Side-chain changes in a nanobody designed against an Amphi-Trp domain-containing protein

The starting design was a nanobody (VHH) modelled against a helical surface and neighbouring strands of an Amphi-Trp domain-containing protein from a SAR202 cluster bacterium. All structures and binding outcomes described here were computed, and none came from experiment. Residues are numbered sequentially along each chain, not by an antibody scheme.

Target sequence: MNTSDSNEKSKVDSEFQKYSLVGSPFKDQLKELDRLIEKTKSGTNIQIETDQENLIAIAPMKAMQGKLKCSISKSETNNWLLKLKIN

Starting nanobody sequence: EVQLVESGGGLVQAGGSLRLFCAASGFPLSDDAVAWLRQAPGKRREWVALISIGGSTKYADSVKDRFTISRDNAKNTVSLQMNSLKPEDTAIYFCARVDSSWGVLWGQGTQVTVSS

Backbone model:
């Protein structure tokens, strides 16, 4: 990942480690979101699929507290996709 | 009984403005973060804006510089000022409060319709 080419920003944005929380109880998803936020702070771009609407209200707030960028889009399976990266 | 109730929705022409309110009863909003989300016909709910307990704000890119979220602790409300409205802003708008234990309470929603 740490190549020195001229497209480093685009490559970083396209290299998300992918996780799925779909099917897990909300409290387990919340705990895993916290762990993945800490992993993002260490420099890893993280993508999370969730089926929990409550997490869509929570994740931008947790990202703001951690000084991370968070974006939310529709997943391929009609759930939500949270993308986290260092701002 | 604890409740969030949205108000201020309606029909407005493109380029117009609306102010939405999220009013809490049964608990003080001053202790909680508040978000606005919206759901357009046939689409999933999308995040719009938030205000933290400390008053920091964030906005979705699609509404930045057009929408302003603010808190009025004396009235126990959060509001969303929506300017330069576009037909794409047509949706049911929901407020959500997030408490210190990450519990989420949703309002029932208020309809905003922006005509061309």
């Amino acid at each position: 990942m740490n190549t020195s080419d001229s497209n480093e920003k685009s490559k970083v944005d396209s290299e998300f480690q992918k996780y799925s929380l779909v099917g897990s109880p909300f409290k387990d998803q919340l705990k895993e979101l916290d762990r993945l936020i800490e992993k993002t702070k260490s420099g890893t771009n993280i993508q999370i699929e969730t089926d929990q609407e409550n997490l869509i209200a929570i994740a931008p707030m947790k990202a703001m507290q951690g000084k991370l960028k968070c974006s939310i889009s529709k997943s391929e399976t009609n759930n939500w996709l949270l993308k986290l990266k260092i701002n | 009984e604890v409740q969030l109730v949205e108000s201020g929705g309606g029909l407005v022409q493109a380029g117009g403005s609306l102010r939405l309110f999220c009013a809490a009863s049964g608990f003080p909003l001053s202790d909680d973060a508040v978000a606005w989300l919206r759901q357009a016909p046939g689409k999933r709910r999308e995040w719009v804006a938030l205000i933290s307990i400390g008053g920091s704000t964030k906005y979705a890119d699609s509404v930045k510089d057009r929408f302003t979220i603010s808190r009025d602790n004396a009235k126990n409300t959060v509001s969303l000022q929506m300017n330069s409205l576009k037909p794409e802003d047509t949706a049911i708008y929901f407020c959500a409060r997030v408490d210190s234990s990450w519990g989420v309470l949703w309002g029932q929603g208020t309809q905003v319709t922006v005509s061309s």

The nanobody's framework formed much of the interface. Its Arg44 lay along target Asn78, Asn79 and Trp80, while Arg45 made a salt bridge to target Glu53 and a backbone hydrogen bond to target Trp80. Framework Leu37, Trp47 and Trp106 rested on the target between Glu53 and Pro60, with Trp47 also reaching target Ile72. Ala33 of CDR1 and Leu50, Ser56 and Lys58 of CDR2 covered target Pro60, Met61 and Met64. In CDR3, Val98 and Val104 met target Asn54, Ala57 and Ile58, and Trp102 spanned target Leu30, Ile58, Met61, Lys62 and Gln65. Each variant was built on the current lead, initially this design, and compared with it.

Ala33Ser left computed binding essentially unchanged. This CDR1 position lay against target Met61 with either side chain, suggesting that a small residue fits there with or without a hydroxyl. The change was not retained.

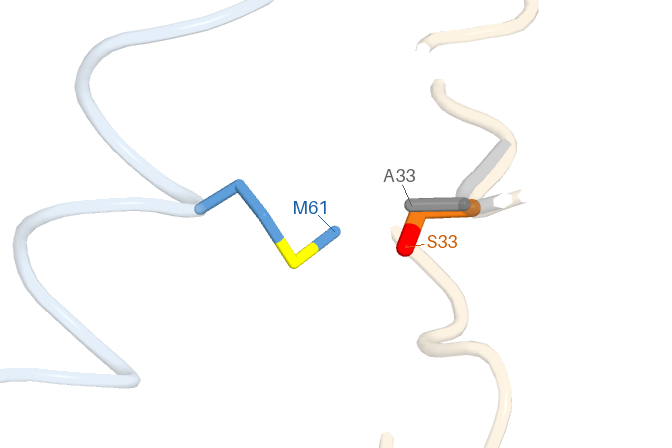
Ala33Ser beside target Met61, with the old side chain in gray, the new one in orange and target residues in blue. Dashes in these pictures mark polar contacts in a single prediction; the text goes by what most predictions agree on, which may be fewer bonds.

Val98Phe/Val104Leu was a much poorer predicted binder. The two CDR3 valines had sat on target Ala57 and on target Asn54 and Ile58, respectively, but the variant could not be placed reliably on the target. Larger side chains may have crowded this close approach to the helix, although neither change could be blamed individually.

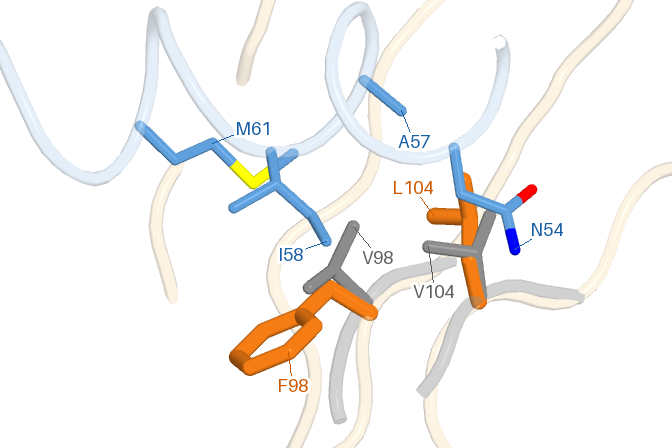
Val98Phe/Val104Leu laid onto the earlier design's pose, with target Asn54, Ala57, Ile58 and Met61.

Ser56Asp was expected to enhance affinity and became the current lead. Both serine and aspartate at this CDR2 position contacted target Met64, so the contacts did not explain the gain. A negative charge may suit this lysine-rich region of the target, but no salt bridge from Asp56 appeared.

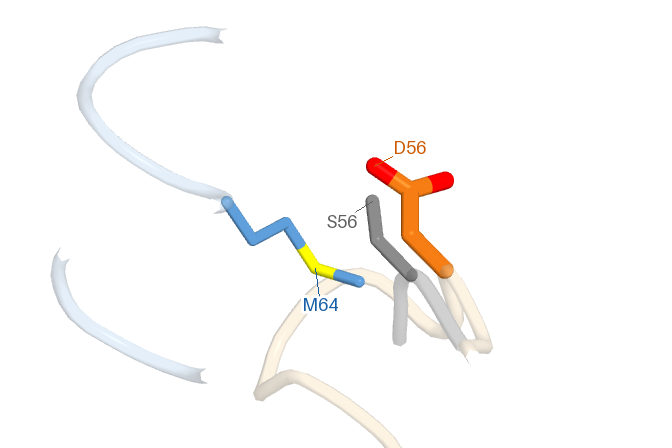
Ser56Asp beside target Met64.

Lys58Asp/Trp102Gly was computed to be favorable, and both changes were carried forward. In CDR2, Lys58 had lain against target Met64, whereas Asp58 formed a salt bridge with target Lys69, plausibly turning a repulsion into an attraction. In CDR3, glycine gave up the tryptophan's packing on target Leu30, Ile58, Lys62 and Gln65 and only grazed target Phe26, Leu30 and Ile58. Binder Val98 gained contact with target Ile58, and binder Arg44 lost its packing on target Asn79. Removing the large ring may have let CDR3 settle differently, but this variant did not separate the two effects.

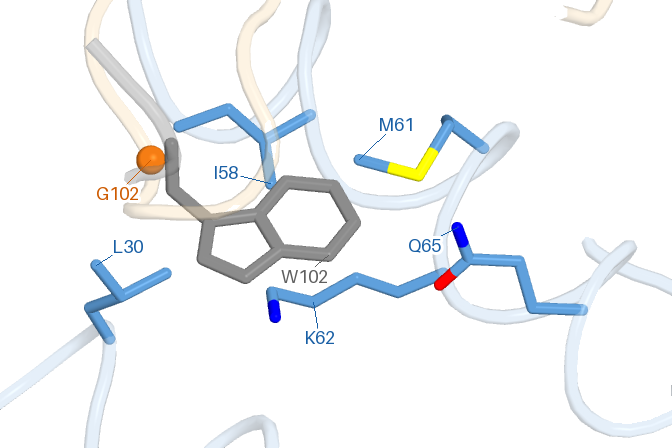
Trp102Gly with target Leu30, Ile58, Met61, Lys62 and Gln65.

With Val98Phe/Gly102Ser, computed binding went down. The binder's Phe98 left target Ala57 and reached Leu30, Ile58, Met61 and Lys62, much of the surface once covered by the binder's tryptophan. Ser102 made no lasting contact. Wider hydrophobic coverage was therefore no guarantee of a better prediction, though the loss could also have come from replacing the flexible glycine.

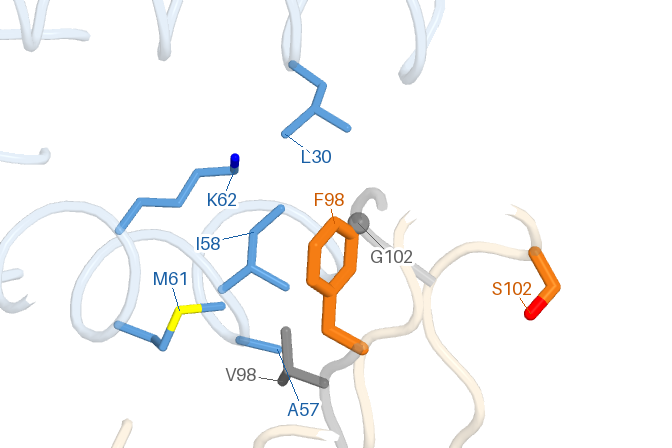
Val98Phe/Gly102Ser with target Leu30, Ala57, Ile58, Met61 and Lys62.

Asp31Tyr/Gly54Ser was computed to be neutral and was not kept. Neither binder position, in CDR1 and CDR2 respectively, engaged the target consistently before or after, which probably explains why the added bulk mattered so little.

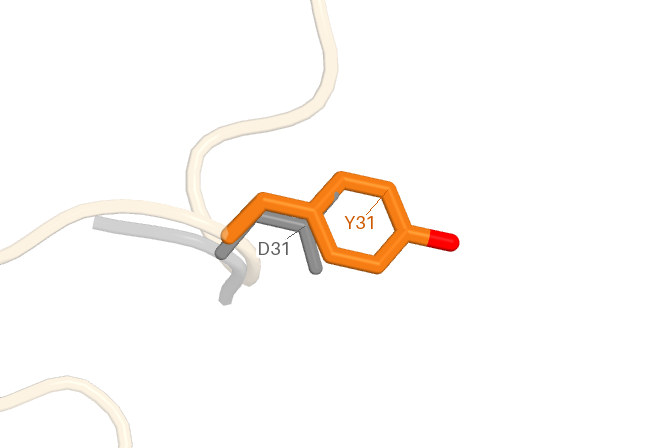
Asp31Tyr, with no target residue near enough to be drawn.

Asp58Asn was predicted to destabilize the complex. The binder lost its salt bridge to target Lys69, and the asparagine lay against target Met64 instead. Because the two side chains are nearly the same size, the comparison pointed to the negative charge as the useful property.

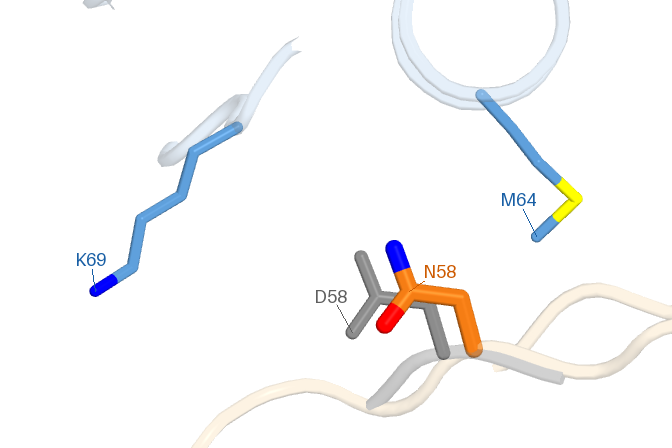
Asp58Asn with target Met64 and Lys69.

Thr57Lys/Ser101Asp had no appreciable effect on predicted affinity, and the current lead stood. Binder position 57 in CDR2 only brushed target Met64, and position 101 in CDR3 only brushed target Leu30, whichever side chains were present. Framework Leu37 lost its contact with target Ile56 without an evident overall cost.

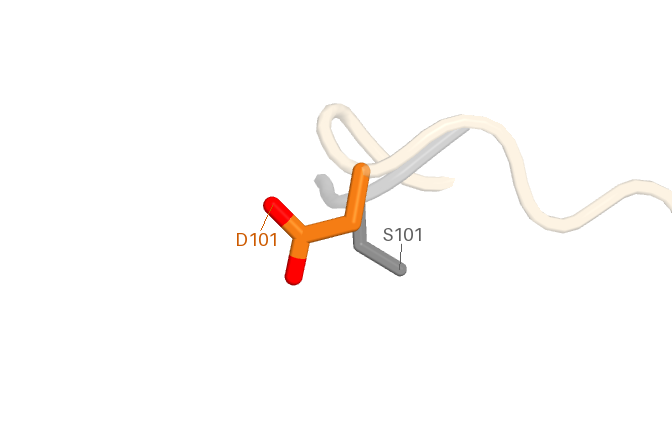
Ser101Asp, with no target residue within drawing range.

Leu50Phe/Asp56Trp was expected to reduce affinity sharply. The CDR2 contacts kept the same partners: target Pro60, Met61 and Met64 for position 50, and target Met64 for position 56. The aromatic rings thus reached nothing new. Crowding against the helix or loss of the negative charge could have been responsible, but the contacts did not distinguish them.

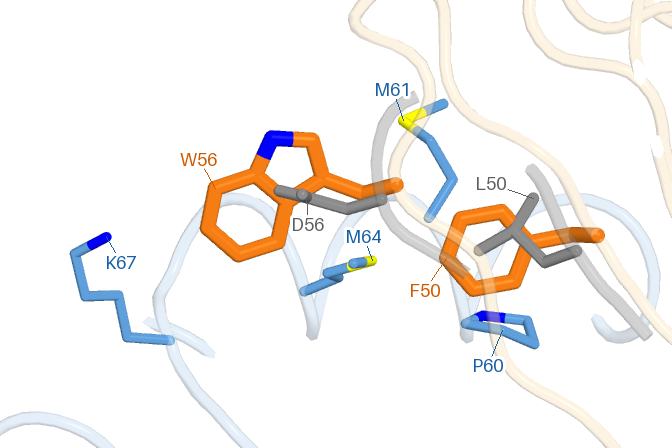
Leu50Phe/Asp56Trp with target Pro60, Met61, Met64 and Lys67.

Asp58Tyr was computed to be strongly unfavorable. Like asparagine, tyrosine traded the salt bridge with target Lys69 for contact with target Met64. The penalty was larger, suggesting that bulk added to the cost of losing the charge. Of the residues tried at binder position 58, only aspartate paired with the lysine.

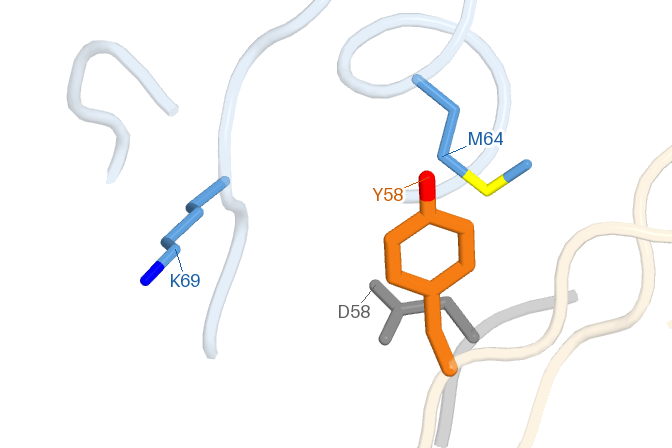
Asp58Tyr with target Met64 and Lys69.

Asp56Ser/Gly102Trp, which restored two starting residues, lowered computed binding by a wide margin. Binder Ser56 still touched target Met64, and Trp102 again covered target Leu30, Ile58 and Lys62. Elsewhere, binder Asp58 gained contact with target Met64 and binder Asp61 formed a salt bridge with target Lys69. However, the binder lost the hydrogen bond from Arg44 to target Asn79, the packing of Trp47 on target Ile72 and that of Val98 on target Ile58. These scattered shifts suggested a slightly altered seating, perhaps imposed by the tryptophan, although serine at position 56 was already known to be less favorable in the predictions.

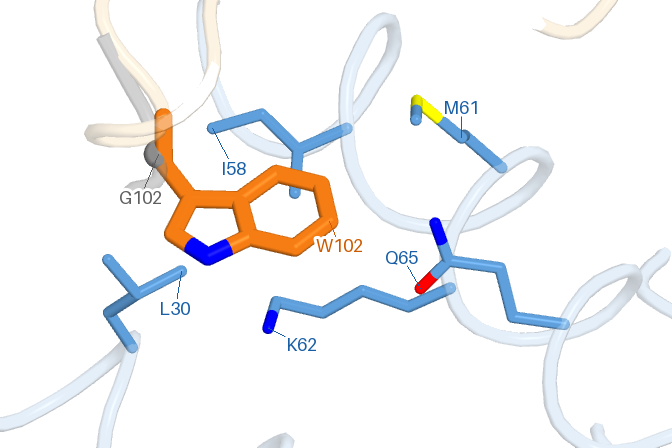
Gly102Trp with target Leu30, Ile58, Met61, Lys62 and Gln65.

Ser101Asp on its own was about as good a predicted binder as the current lead and was not adopted. Both side chains made only marginal contact with target Leu30, consistent with a tolerant position at the edge of the interface.

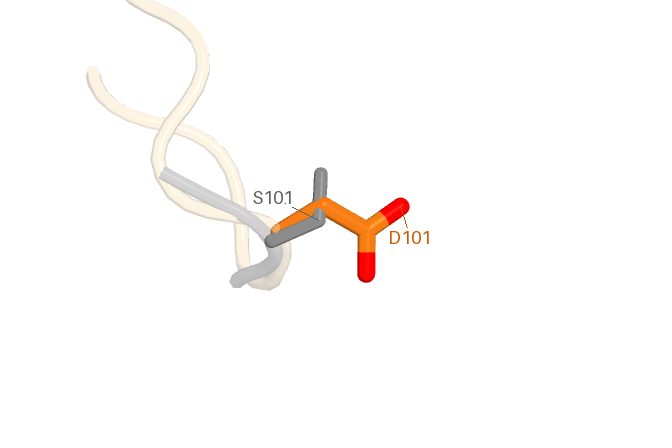
Ser101Asp as a single change, with no target residue close enough to show.

Asp56Thr was computed to be unfavorable. Threonine kept the binder's contact with target Met64, so no lost contact accounted for the result. Together with the serine comparison, it indicated that the predictions preferred a carboxylate to a small hydroxyl side chain here.

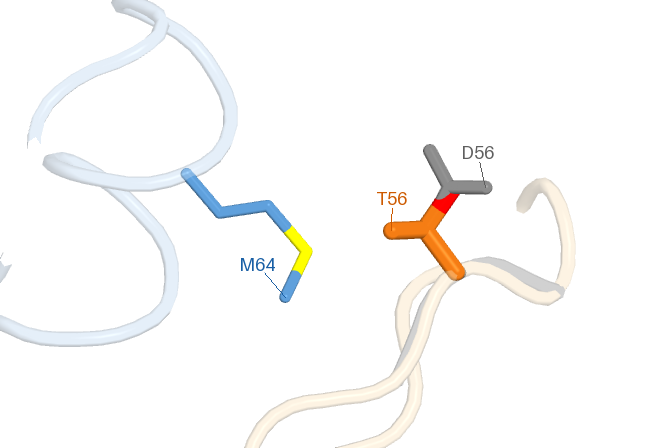
Asp56Thr beside target Met64.

For Asp56Val/Asp99Phe, computed binding held steady, and the current lead was kept. Binder Val56 lay on target Met64, while position 99 in CDR3 stayed at the fringe of target Met61. Valine's nonpolar surface may have suited the methionine, or the phenylalanine may have offset a loss. In either case, a charge at position 56 was not indispensable to the prediction.

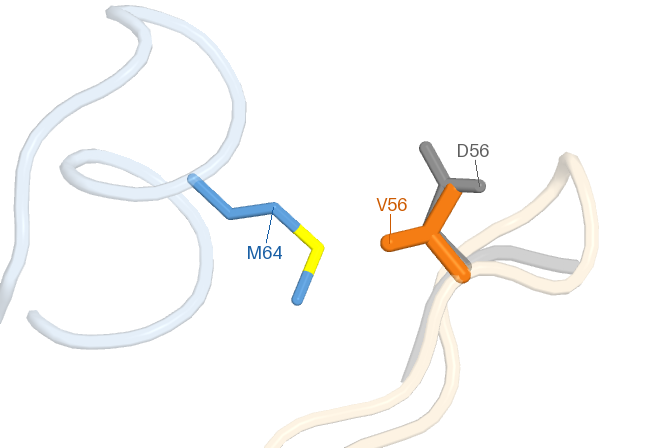
Asp56Val beside target Met64.

Asp99Val/Val104Asn was predicted to destabilize the complex severely, and no dependable binding arrangement emerged. Binder Asp99 had made only slight contact with target Met61, whereas Val104 had packed against target Asn54 and Ile58. A polar amide in that partly hydrophobic contact was the likelier cause, particularly as the previous variant had tolerated a nonpolar residue at position 99. Both variants that replaced Val104 lost a well-defined pose, though each carried a second change.

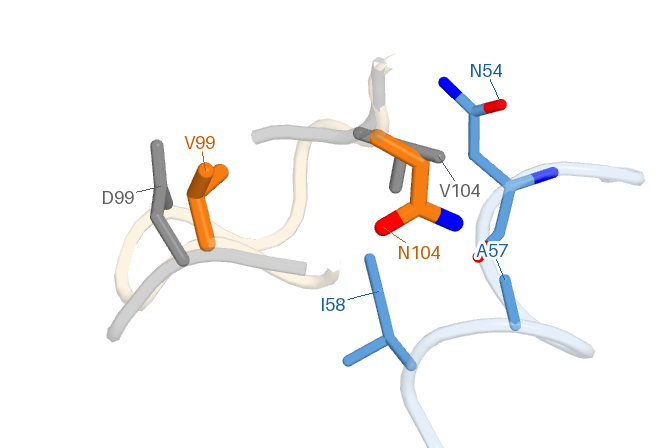
Asp99Val/Val104Asn laid onto the earlier design's pose, with target Asn54, Ala57 and Ile58.

Asp32Ser/Thr57Lys was a better predicted binder and became the current lead. Position 32 in CDR1 had no persistent target contact in either form, and position 57 in CDR2 still only skimmed target Met64, so direct contacts offered no explanation. Thr57Lys had been neutral alongside Ser101Asp, which hinted at a role for Ser32, but that change was never tested alone.

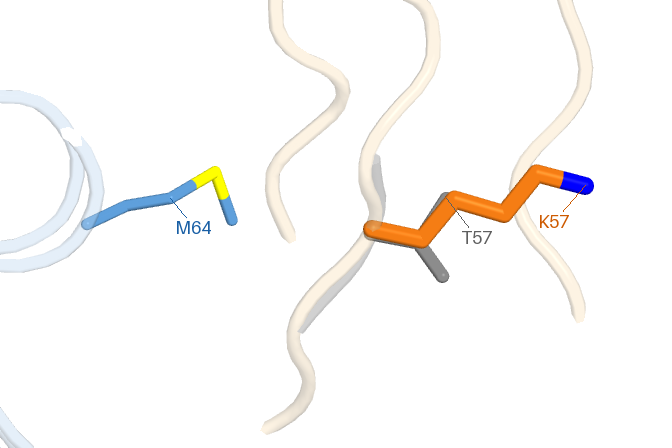
Thr57Lys beside target Met64.

With Ser52Arg/Lys57Glu, computed binding fell steeply. Binder Ser52 in CDR2 had hardly reached target Met64, while the arginine lay across target Met64 and Gln65. Glu57 remained peripheral. A long cationic side chain may fit poorly on this lysine-rich helix, but the charge reversal at position 57 could also have contributed.

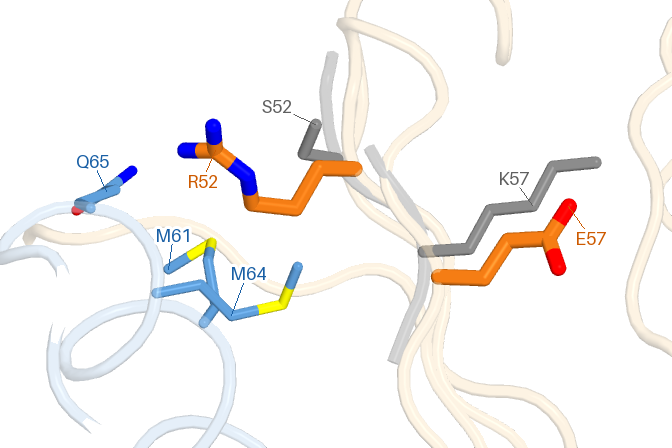
Ser52Arg/Lys57Glu with target Met61, Met64 and Gln65.

The best design overall carried Asp32Ser/Ser56Asp/Thr57Lys/Lys58Asp/Trp102Gly. It was a far better predicted binder than the starting design, and its interface was modelled with confidence.

Final nanobody sequence: EVQLVESGGGLVQAGGSLRLFCAASGFPLSDSAVAWLRQAPGKRREWVALISIGGDKDYADSVKDRFTISRDNAKNTVSLQMNSLKPEDTAIYFCARVDSSGGVLWGQGTQVTVSS

In this model, binder Val98 contacted target Ala57, Ile58 and Met61, and binder Ser100 made a backbone hydrogen bond to target Lys62. The salt bridge from binder Asp58 to target Lys69 was not among the final contacts, so that pairing may be intermittent.

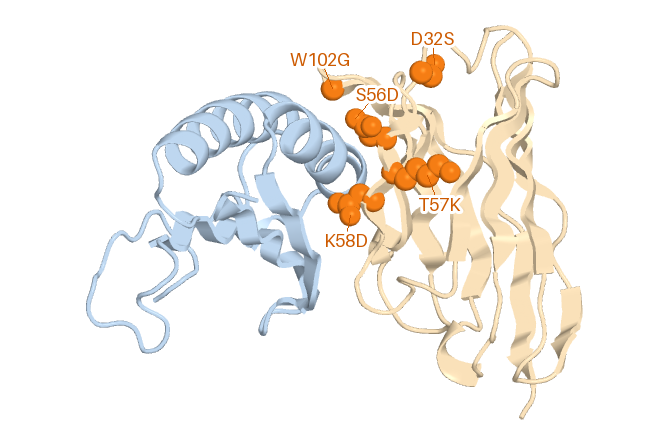
The final complex, with the target in pale blue, the binder in pale orange and the side chains that differ from the start as orange spheres.

Overall, the predictions favored a binder that covered the target helix from Glu53 to Met64 with closely fitting, mostly nonpolar side chains. Framework Leu37, Trp47 and Trp106 supplied part of that surface, while binder Arg44 and Arg45 made polar contacts with target Glu53 and Asn78 to Trp80; these framework residues were never varied. The favored loops kept a small residue at binder position 33, leucine at 50 over target Pro60, Met61 and Met64, and compact valines at 98 and 104 around target Ile58. Aspartate was preferred at binder position 58 near target Lys69, and over serine or threonine at 56, while the best designs had glycine at 102. Binder positions 31, 54 and 101 appeared tolerant. The predictions argued against losing the charge at 58 and, from paired changes, against aromatic bulk at 50, 56, 98 or 102, arginine at 52, and a larger or polar residue at 104.